Substitutions in a minibinder against an Olsenella BPL/LPL catalytic domain-containing protein

Target, the BPL/LPL catalytic domain-containing protein from Olsenella: MGELELTLRPRVPMGYLVALPAVASLGVMDALVDAGNSEAGLLWPRDVALVPAGRPAFELDGRGGYDDGGVFVRLAIRRTLGDGDDAAMPDDAAIERAVRERVSTWEGDVAAGRSAGGPWAAFLPDYFDHELRMGREVEVTYPNGRVMARGRLAGFDIWGRATVVDESGRELEFSAEQALLRSPDRE

Starting minibinder: MEEVSDEEMAELIEVFQLMIKGEMNEEVMELLDELARTYFKRGDIKEFSFDFRSGDIRVKLPR

Structure prediction before any mutation:
């Protein structure tokens, strides 16, 4: 499978880098939509899918931090669907352009104070509107796949934590390094 | 040049872990940025980073 690697130096405080995968995911989604995939959307915390069925087409990974050049991100964007040249699929150049455009917009929002409350604040409504499991029943799993909770995906906060409401009505919060979401029972 | 003590390193890592979990406020995040810049200016740290998937923190020291 092909893997696109990007090095970025976002002009944001280092602590805002926890949002970079979400910002980049929106860029990948934009590239998919521009190529004709009108149902493309997000799968919290780091994946992008072509259809609401919930299987990813792209997975994002990488590192963020600080070195002698300042704030850096090394991002990996991996195609997860099978081999083949789908005419509707954007190429790496289109993906990189769309990701860089979203990062640039986010940098501007942070600089303008539109994300002062937290790193997701400026784009949270857009993410919410395009997250494909939003409002649906989900299983919350540890990274190893064991289920830690079940409920309805109810939202995200300005730090990118997911809120799941269980059957008793309790609101549970999960951070992206703690947990993954999946659809229950393969269906 | 001064070297980062074990206690300073542990505090830096702890604050960075809180950032990754989203358990920080804006003031603490600005402090983390200032401290990181300070240690890089002194030459005590080569890289300070975290993995987006696992949250694993890496600190590279000079030599």
């Amino acid at each position: 499978m092909g893997e696109l690697e990007l090095t970025l130096r976002p002009r944001v405080p280092m602590g805002y880098l926890v949002a970079l995968p979400a910002v980049a995911s929106l860029g990948v989604m934009d590239a998919l939509v521009d190529a004709g995939n009108s149902e493309a959307g997000l799968l919290w915390p780091r994946d992008v899918a072509l259809v609401p069925a919930g299987r990813p087409a792209f997975e994002l990974d990488g590192r963020g931090g600080y070195d002698d050049g300042g704030v850096f991100v090394r991002l990996a964007i991996r195609r997860t669907l099978g081999d083949g040249d789908d005419a509707a699929m954007p190429d790496d150049a289109a993906i990189e352009r769309a990701v860089r455009e979203r990062v640039s917009t986010w940098e501007g929002d942070v600089a303008a104070g539109r994300s002062a409350g937290g790193p997701w604040a400026a784009f949270l409504p857009d993410y919410f509107d395009h997250e494909l499991r939003m409002g649906r029943e989900v299983e919350v799993t540890y990274p190893n796949g064991r289920v830690m909770a079940r409920g309805r995906l109810a939202g995200f906060d300005i730090w990118g934590r997911a809120t799941v409401v269980d059957e008793s009505g309790r609101e549970l919060e999960f951070s992206a390094e703690q947990a993954l979401l999946r659809s229950p029972d393969r269906e | 040049m001064e070297e980062v003590s074990d206690e300073e390193m542990a505090e830096l890592i702890e604050v960075f872990q809180l950032m990754i979990k989203g358990e920080m406020n804006e003031e603490v995040m600005e402090l983390l940025d200032e401290l990181a810049r300070t240690y890089f200016k002194r030459g005590d740290i080569k890289e300070f980073s975290f993995d987006f998937r696992s949250g694993d923190i890496r600190v590279k020291l000079p030599r």

All structures and changes in binding described here were computed, and none was checked by measurement.

The Phe48Val + Asp51Ser mutant was predicted to bind better than the starting design and became the running best. Both positions lay on the binder's first strand. Valine, which suits strands, kept the backbone hydrogen bond to target Tyr66. Ser51 gave up a salt bridge to target Arg63, while binder Arg53 settled against target Asp61. That lost bridge was evidently dispensable, though neither substitution could be credited alone.

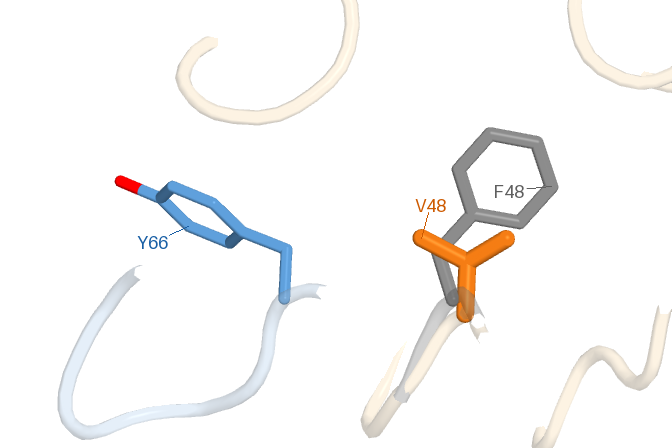
Phe48Val beside target Tyr66, with the old side chain gray, the new one orange and target residues blue. Here and below, any dashes link polar atoms that lie close in one sampled model; the text counts only contacts that most of the models share.

Phe16Val + Met29Val + Phe40Val was computed to be favorable and was carried forward. In the binder's first helix, Val16 lost phenylalanine's contact with target Met14, which binder Val48 now reached. In the second helix, Val29 exchanged target Gly15 for Pro13 while keeping Tyr16 and Trp159, and Val40 added Asp68 to Tyr66 and Asp67. Binder Ile20 also gained a backbone hydrogen bond to target Ser175. The smaller side chains may have let the helices sit more snugly.

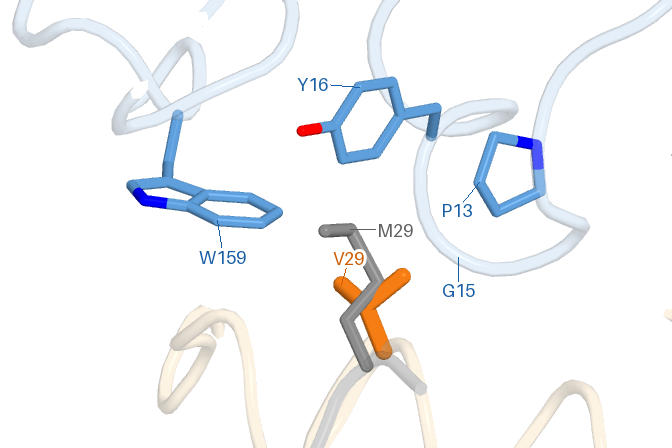
Met29Val among target Pro13, Gly15, Tyr16 and Trp159.

Against the running best, the computed outcome of Asn25Val + Asp56Gln + Ile57Leu was negative. Neutral Gln56, on the binder's second strand, kept the backbone hydrogen bond to target Arg63 but lost the salt bridge. Positions 25 and 57 remained peripheral. Binder Met19 came away from target Gly15 and Val18, and Ile20 lost its hydrogen bond, so a loosened first helix may have contributed.

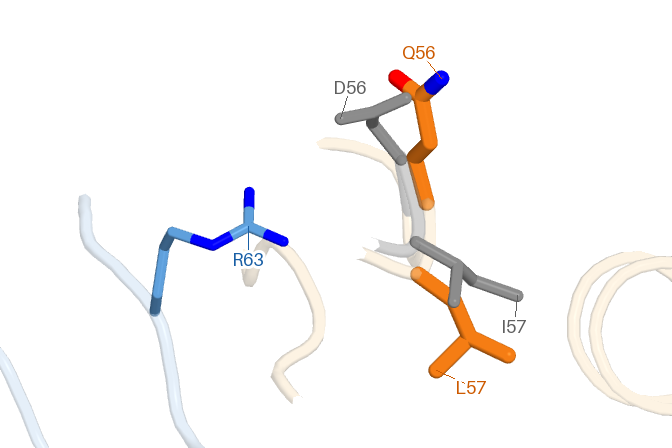
Asp56Gln + Ile57Leu near target Arg63.

Ala36Pro + Glu47Arg + Phe50Glu looked like a far worse binder in the prediction, which could not place it reliably on the target. Binder Phe50 had rested on target Leu17, Val18 and Gly64, a nonpolar patch ill suited to a carboxylate. Proline probably disturbed the second helix where Ala36 had met target Tyr66. Without a dependable structure, the effect of Arg47, replacing a glutamate near target Asp67, could not be read.

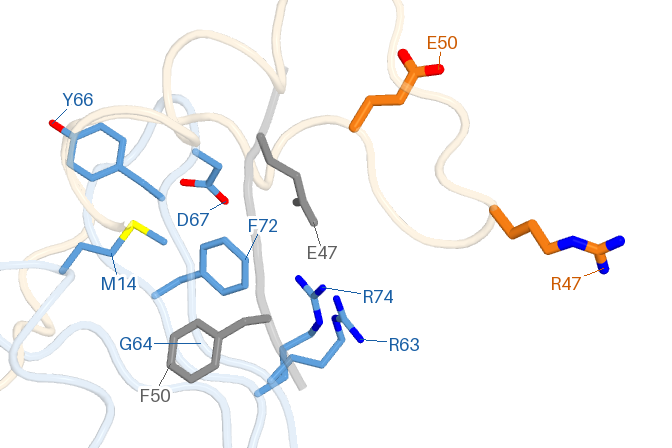
Phe50Glu + Glu47Arg laid onto the earlier design's pose, with target Met14, Gly64, Asp67 and Phe72.

For Leu32Phe + Glu47Tyr, the modelled interface was weaker. Binder Phe32 kept target Met14 and added Gly15. Tyr47 removed a like-charge pairing with target Asp67 but lost Phe72, and binder Phe50 slipped off target Glu177. The rings may have been too bulky for these sites.

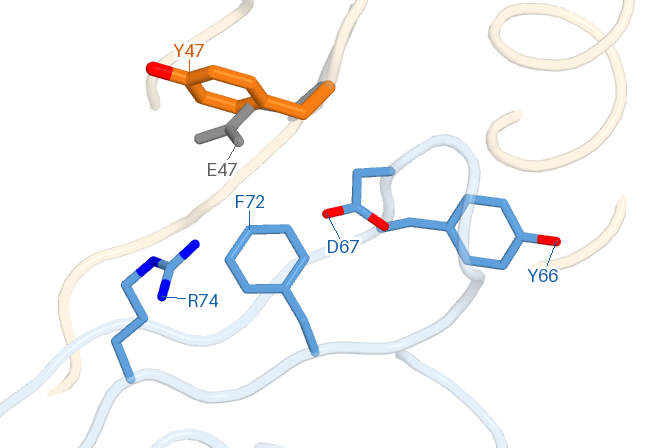
Glu47Tyr near target Tyr66, Asp67, Phe72 and Arg74.

Ile20Glu + Phe50Arg + Arg53Leu was predicted to be strongly unfavorable. Binder Arg50 kept the backbone pairing with target Gly64 and formed a salt bridge to Glu177, but abandoned Leu17 and Val18. Glu20 lost isoleucine's hold on target Ser175 and Glu177, and Leu53, in the loop between the binder's strands, could not form a salt bridge to target Asp61. The new ion pair apparently did not repay these losses.

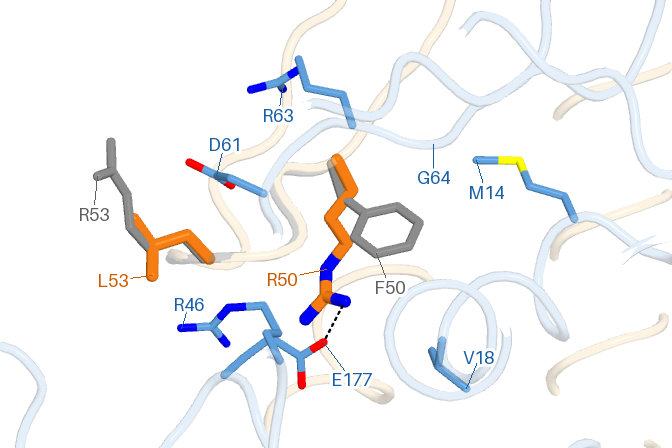
Phe50Arg + Arg53Leu with target Val18, Arg46, Asp61, Gly64 and Glu177.

Computed against the running best, Asn25Leu + Arg37Trp + Arg53Tyr came out sharply negative. Binder Tyr53 spread over target Pro21, Pro45, Arg46, Leu60, Asp61 and Ala176 and hydrogen-bonded to the Pro45 backbone, while Leu25 lay against target Trp159 and Arg161. However, the Asp61 salt bridge disappeared, Trp37 only grazed target Tyr66, and binder Met19 and Ile20 again lost contacts. The added surface may have come at the expense of the overall fit.

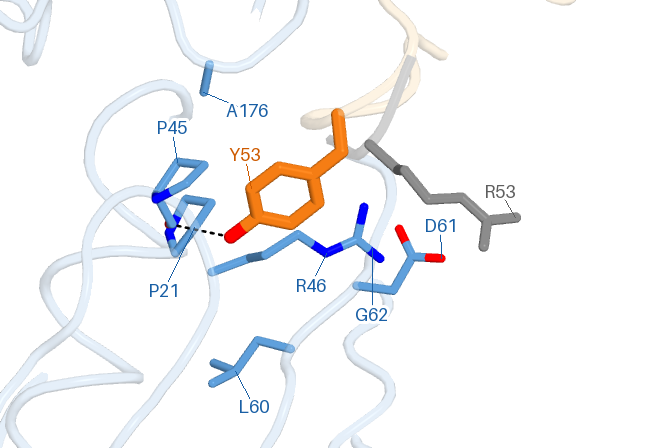
Arg53Tyr among target Pro21, Pro45, Arg46, Leu60 and Asp61.

Phe50Trp + Phe52Leu + Arg53Phe looked like a worse binder than the running best in the model. Binder Trp50 gained target Met14 and Gly65 but lost Val18 and Glu177. Leu52 kept the backbone pairing with target Gly62 but lost Gly64, Val73 and a hydrogen bond to Arg46, suggesting that it filled the pocket less well than phenylalanine. Phe53 traded the salt bridge for broader packing.

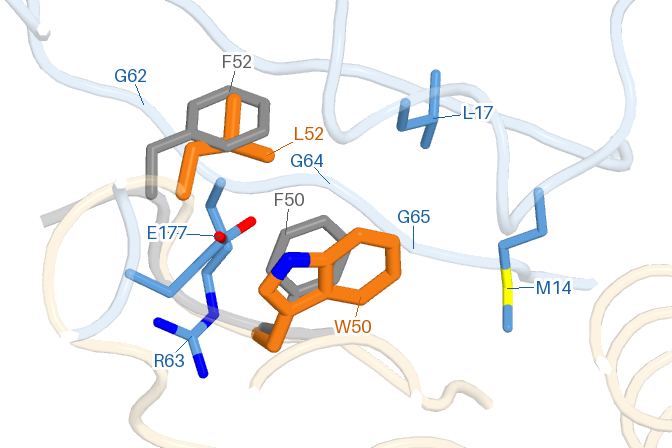
Phe52Leu + Phe50Trp with target Met14, Leu17, Gly62, Arg63 and Gly64.

With Ile20Val + Val40Leu + Arg53Lys, predicted binding was weaker, although all three substitutions were conservative. Binder Val20 kept isoleucine's contacts, and Leu40 lost target Asp68. Lys53 touched target Arg46 and Asp61 but formed no salt bridge despite its charge. Either loss could have contributed.

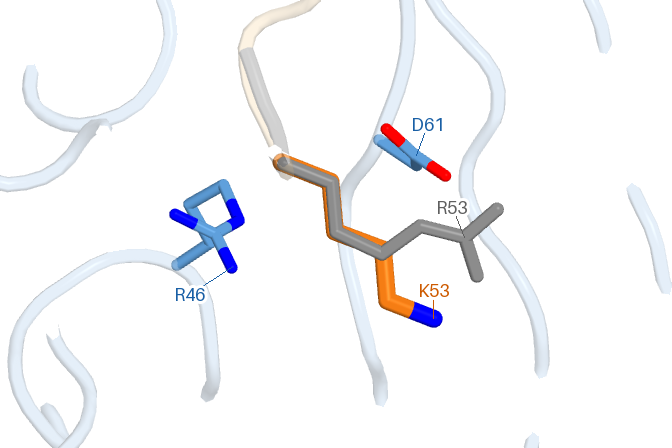
Arg53Lys beside target Arg46 and Asp61.

Val29Ile + Val48Ser + Arg53Met was highly unfavorable by computation. Binder Ile29 shifted from target Pro13 to Gly15. Ser48 kept its backbone bond to target Tyr66 but lost Met14, as might be expected of a small polar side chain. Met53 lacked the salt bridge, and the first helix lost contacts at Met19 and Ile20, so the damage was probably shared among several sites.

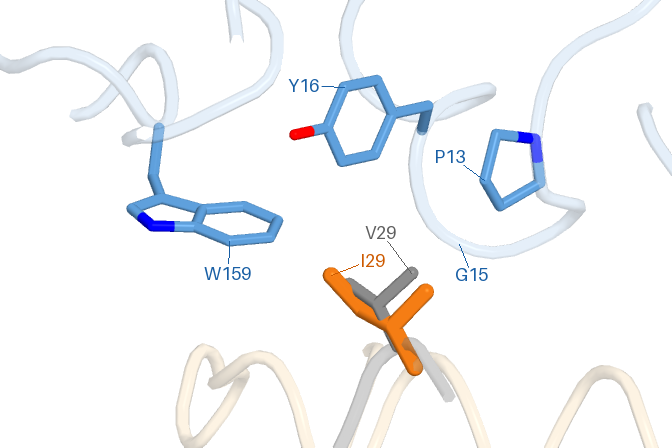
Val29Ile among target Pro13, Gly15, Tyr16 and Trp159.

The computed result for Asn25Gln + Ala36Lys + Ser49Asp was heavily negative, and no trustworthy complex emerged. Binder Asn25 had only brushed target Trp159. Lysine may have crowded the spot where Ala36 met target Tyr66, and aspartate may have upset the hydrogen bonds between Ser49 and target Arg63, even though its charge looked complementary. Neither explanation could be checked against contacts.

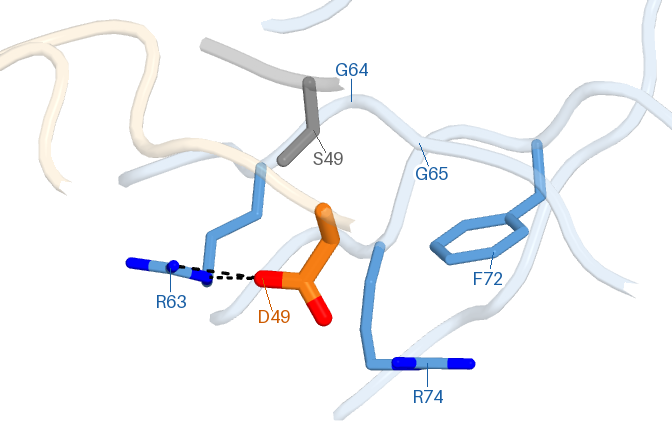
Ser49Asp near target Arg63, Gly64, Phe72 and Arg74.

Glu27Ala + Lys46Asp + Glu47Arg looked like a better binder in the prediction and became the running best. Binder Arg47 kept contact with target Asp67 and Phe72 while removing the like-charge pairing with Asp67, a plausible source of the gain, although no salt bridge appeared. Position 27 stayed off the interface and position 46 at its fringe. The gain came despite Ile20 losing its hydrogen bond and Phe50 losing target Val18 and Glu177. It also suggested that Arg47 had not caused the earlier collapse alongside Pro36 and Glu50.

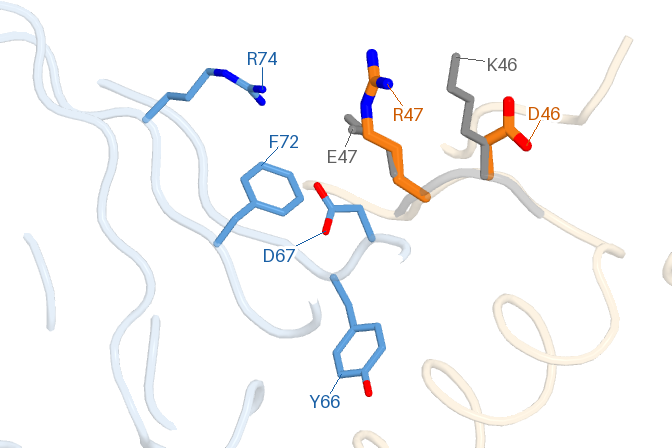
Glu47Arg + Lys46Asp near target Tyr66, Asp67, Phe72 and Arg74.

For Arg37Glu + Arg53Lys + Arg58Ile, predicted binding was about the same, and the running best stayed. Binder Glu37 still lay against target Tyr66. Lys53 replaced the salt bridge to target Asp61 with a backbone hydrogen bond and relieved a like-charge approach to Arg46. Ile58 removed a similar repulsion with target Arg63, but binder Asp56 lost its salt bridge there. These effects may have cancelled, and the Asp61 bridge was evidently not essential.

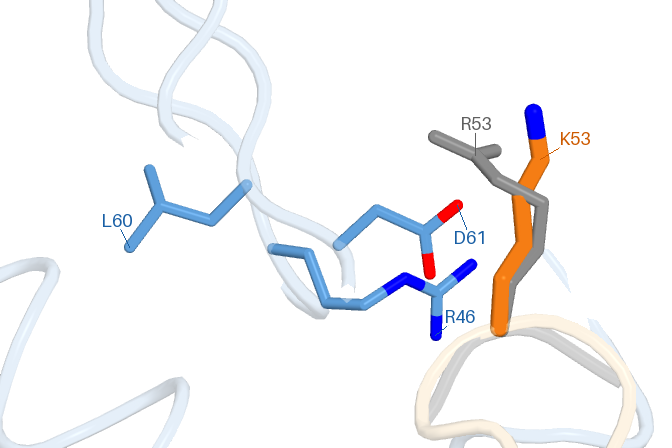
Arg53Lys with target Arg46, Leu60 and Asp61.

Ile20Met + Lys21Leu + Gly55Asn was modelled as unfavorable. Binder Met20 still met target Glu177, and positions 21 and 55 remained marginal, so the contacts did not explain the decline. Removing a positive charge near Glu177, or a flexible glycine at the start of the second strand, may have mattered.

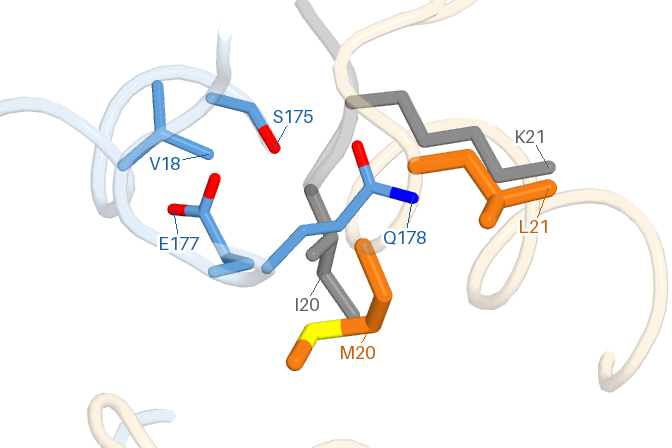
Ile20Met + Lys21Leu near target Val18, Ser175, Glu177 and Gln178.

Compared with the running best, Ile57Val + Arg58Ile was essentially flat for computed binding and was not kept. Binder Val57 hardly reached target Arg63. Ile58 again lay against that arginine without repelling it, and again the Asp56 salt bridge disappeared, consistent with an even trade.

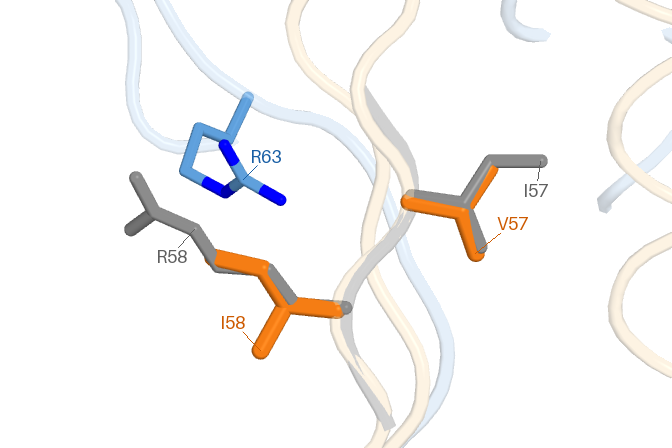
Arg58Ile + Ile57Val beside target Arg63.

Met19Gln + Leu32Gln + Ile57Val was predicted to be a worse binder than the running best. Binder Gln19 moved from target Gly15 to Val18, Gln32 largely let go of Met14, and Ile20 lost its packing against Glu177. Since Val57 had been tolerated in the previous mutant, the likelier cause was placing polar amides against this nonpolar target helix.

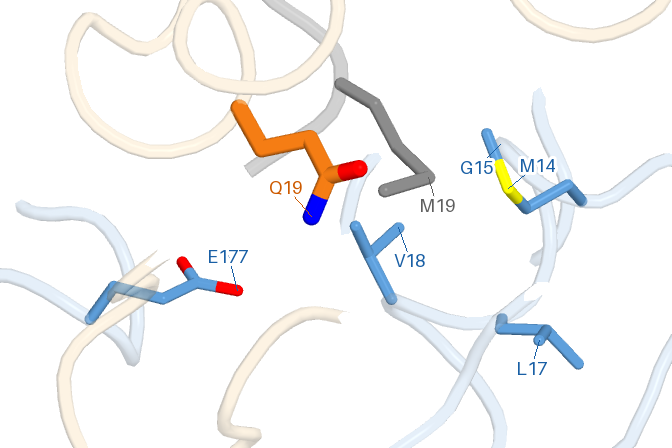
Met19Gln near target Met14, Gly15, Leu17 and Val18.

The best design overall carried Phe16Val + Glu27Ala + Met29Val + Phe40Val + Lys46Asp + Glu47Arg + Phe48Val + Asp51Ser. It was predicted to bind far better than the start, with a confidently modelled interface.

Final minibinder: MEEVSDEEMAELIEVVQLMIKGEMNEAVVELLDELARTYVKRGDIDRVSFSFRSGDIRVKLPR

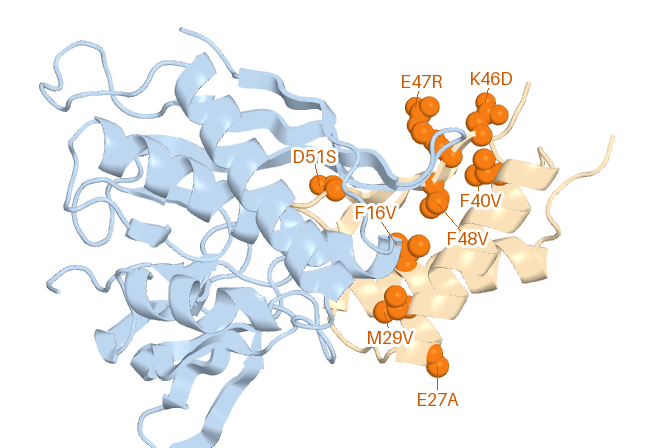
The final complex, with the target pale blue, the binder pale orange and side chains that differ from the start as orange spheres.

The predictions favored a binder whose residues 48, 50 and 52 paired through the backbone with target Tyr66, Gly64 and Gly62. Phenylalanine was preferred at 50, against target Leu17, and at 52, against Leu20, Pro21 and Val73, with Ser49 hydrogen-bonding to target Arg63. Around target Pro13 to Tyr16, they favored nonpolar binder residues of modest size, namely Met19, Val29, Leu32 and Val48, along with Asp33 bonding to the Met14 backbone. Small Ala36 and Val40 suited target Tyr66, and Ile20 suited Glu177. Arginine was favored at 47, beside target Asp67, and at 53, beside Asp61, although lysine at 53 was tolerated in one combination. Positions 37, 57 and 58 accepted some variation.

The predictions disfavored mutants with a charge at 50, proline or lysine at 36, aspartate at 49, polar residues facing target Met14 and Gly15, or an uncharged residue at 53, even one that added contacts. Because every mutant combined substitutions, these preferences remained inferences about individual positions.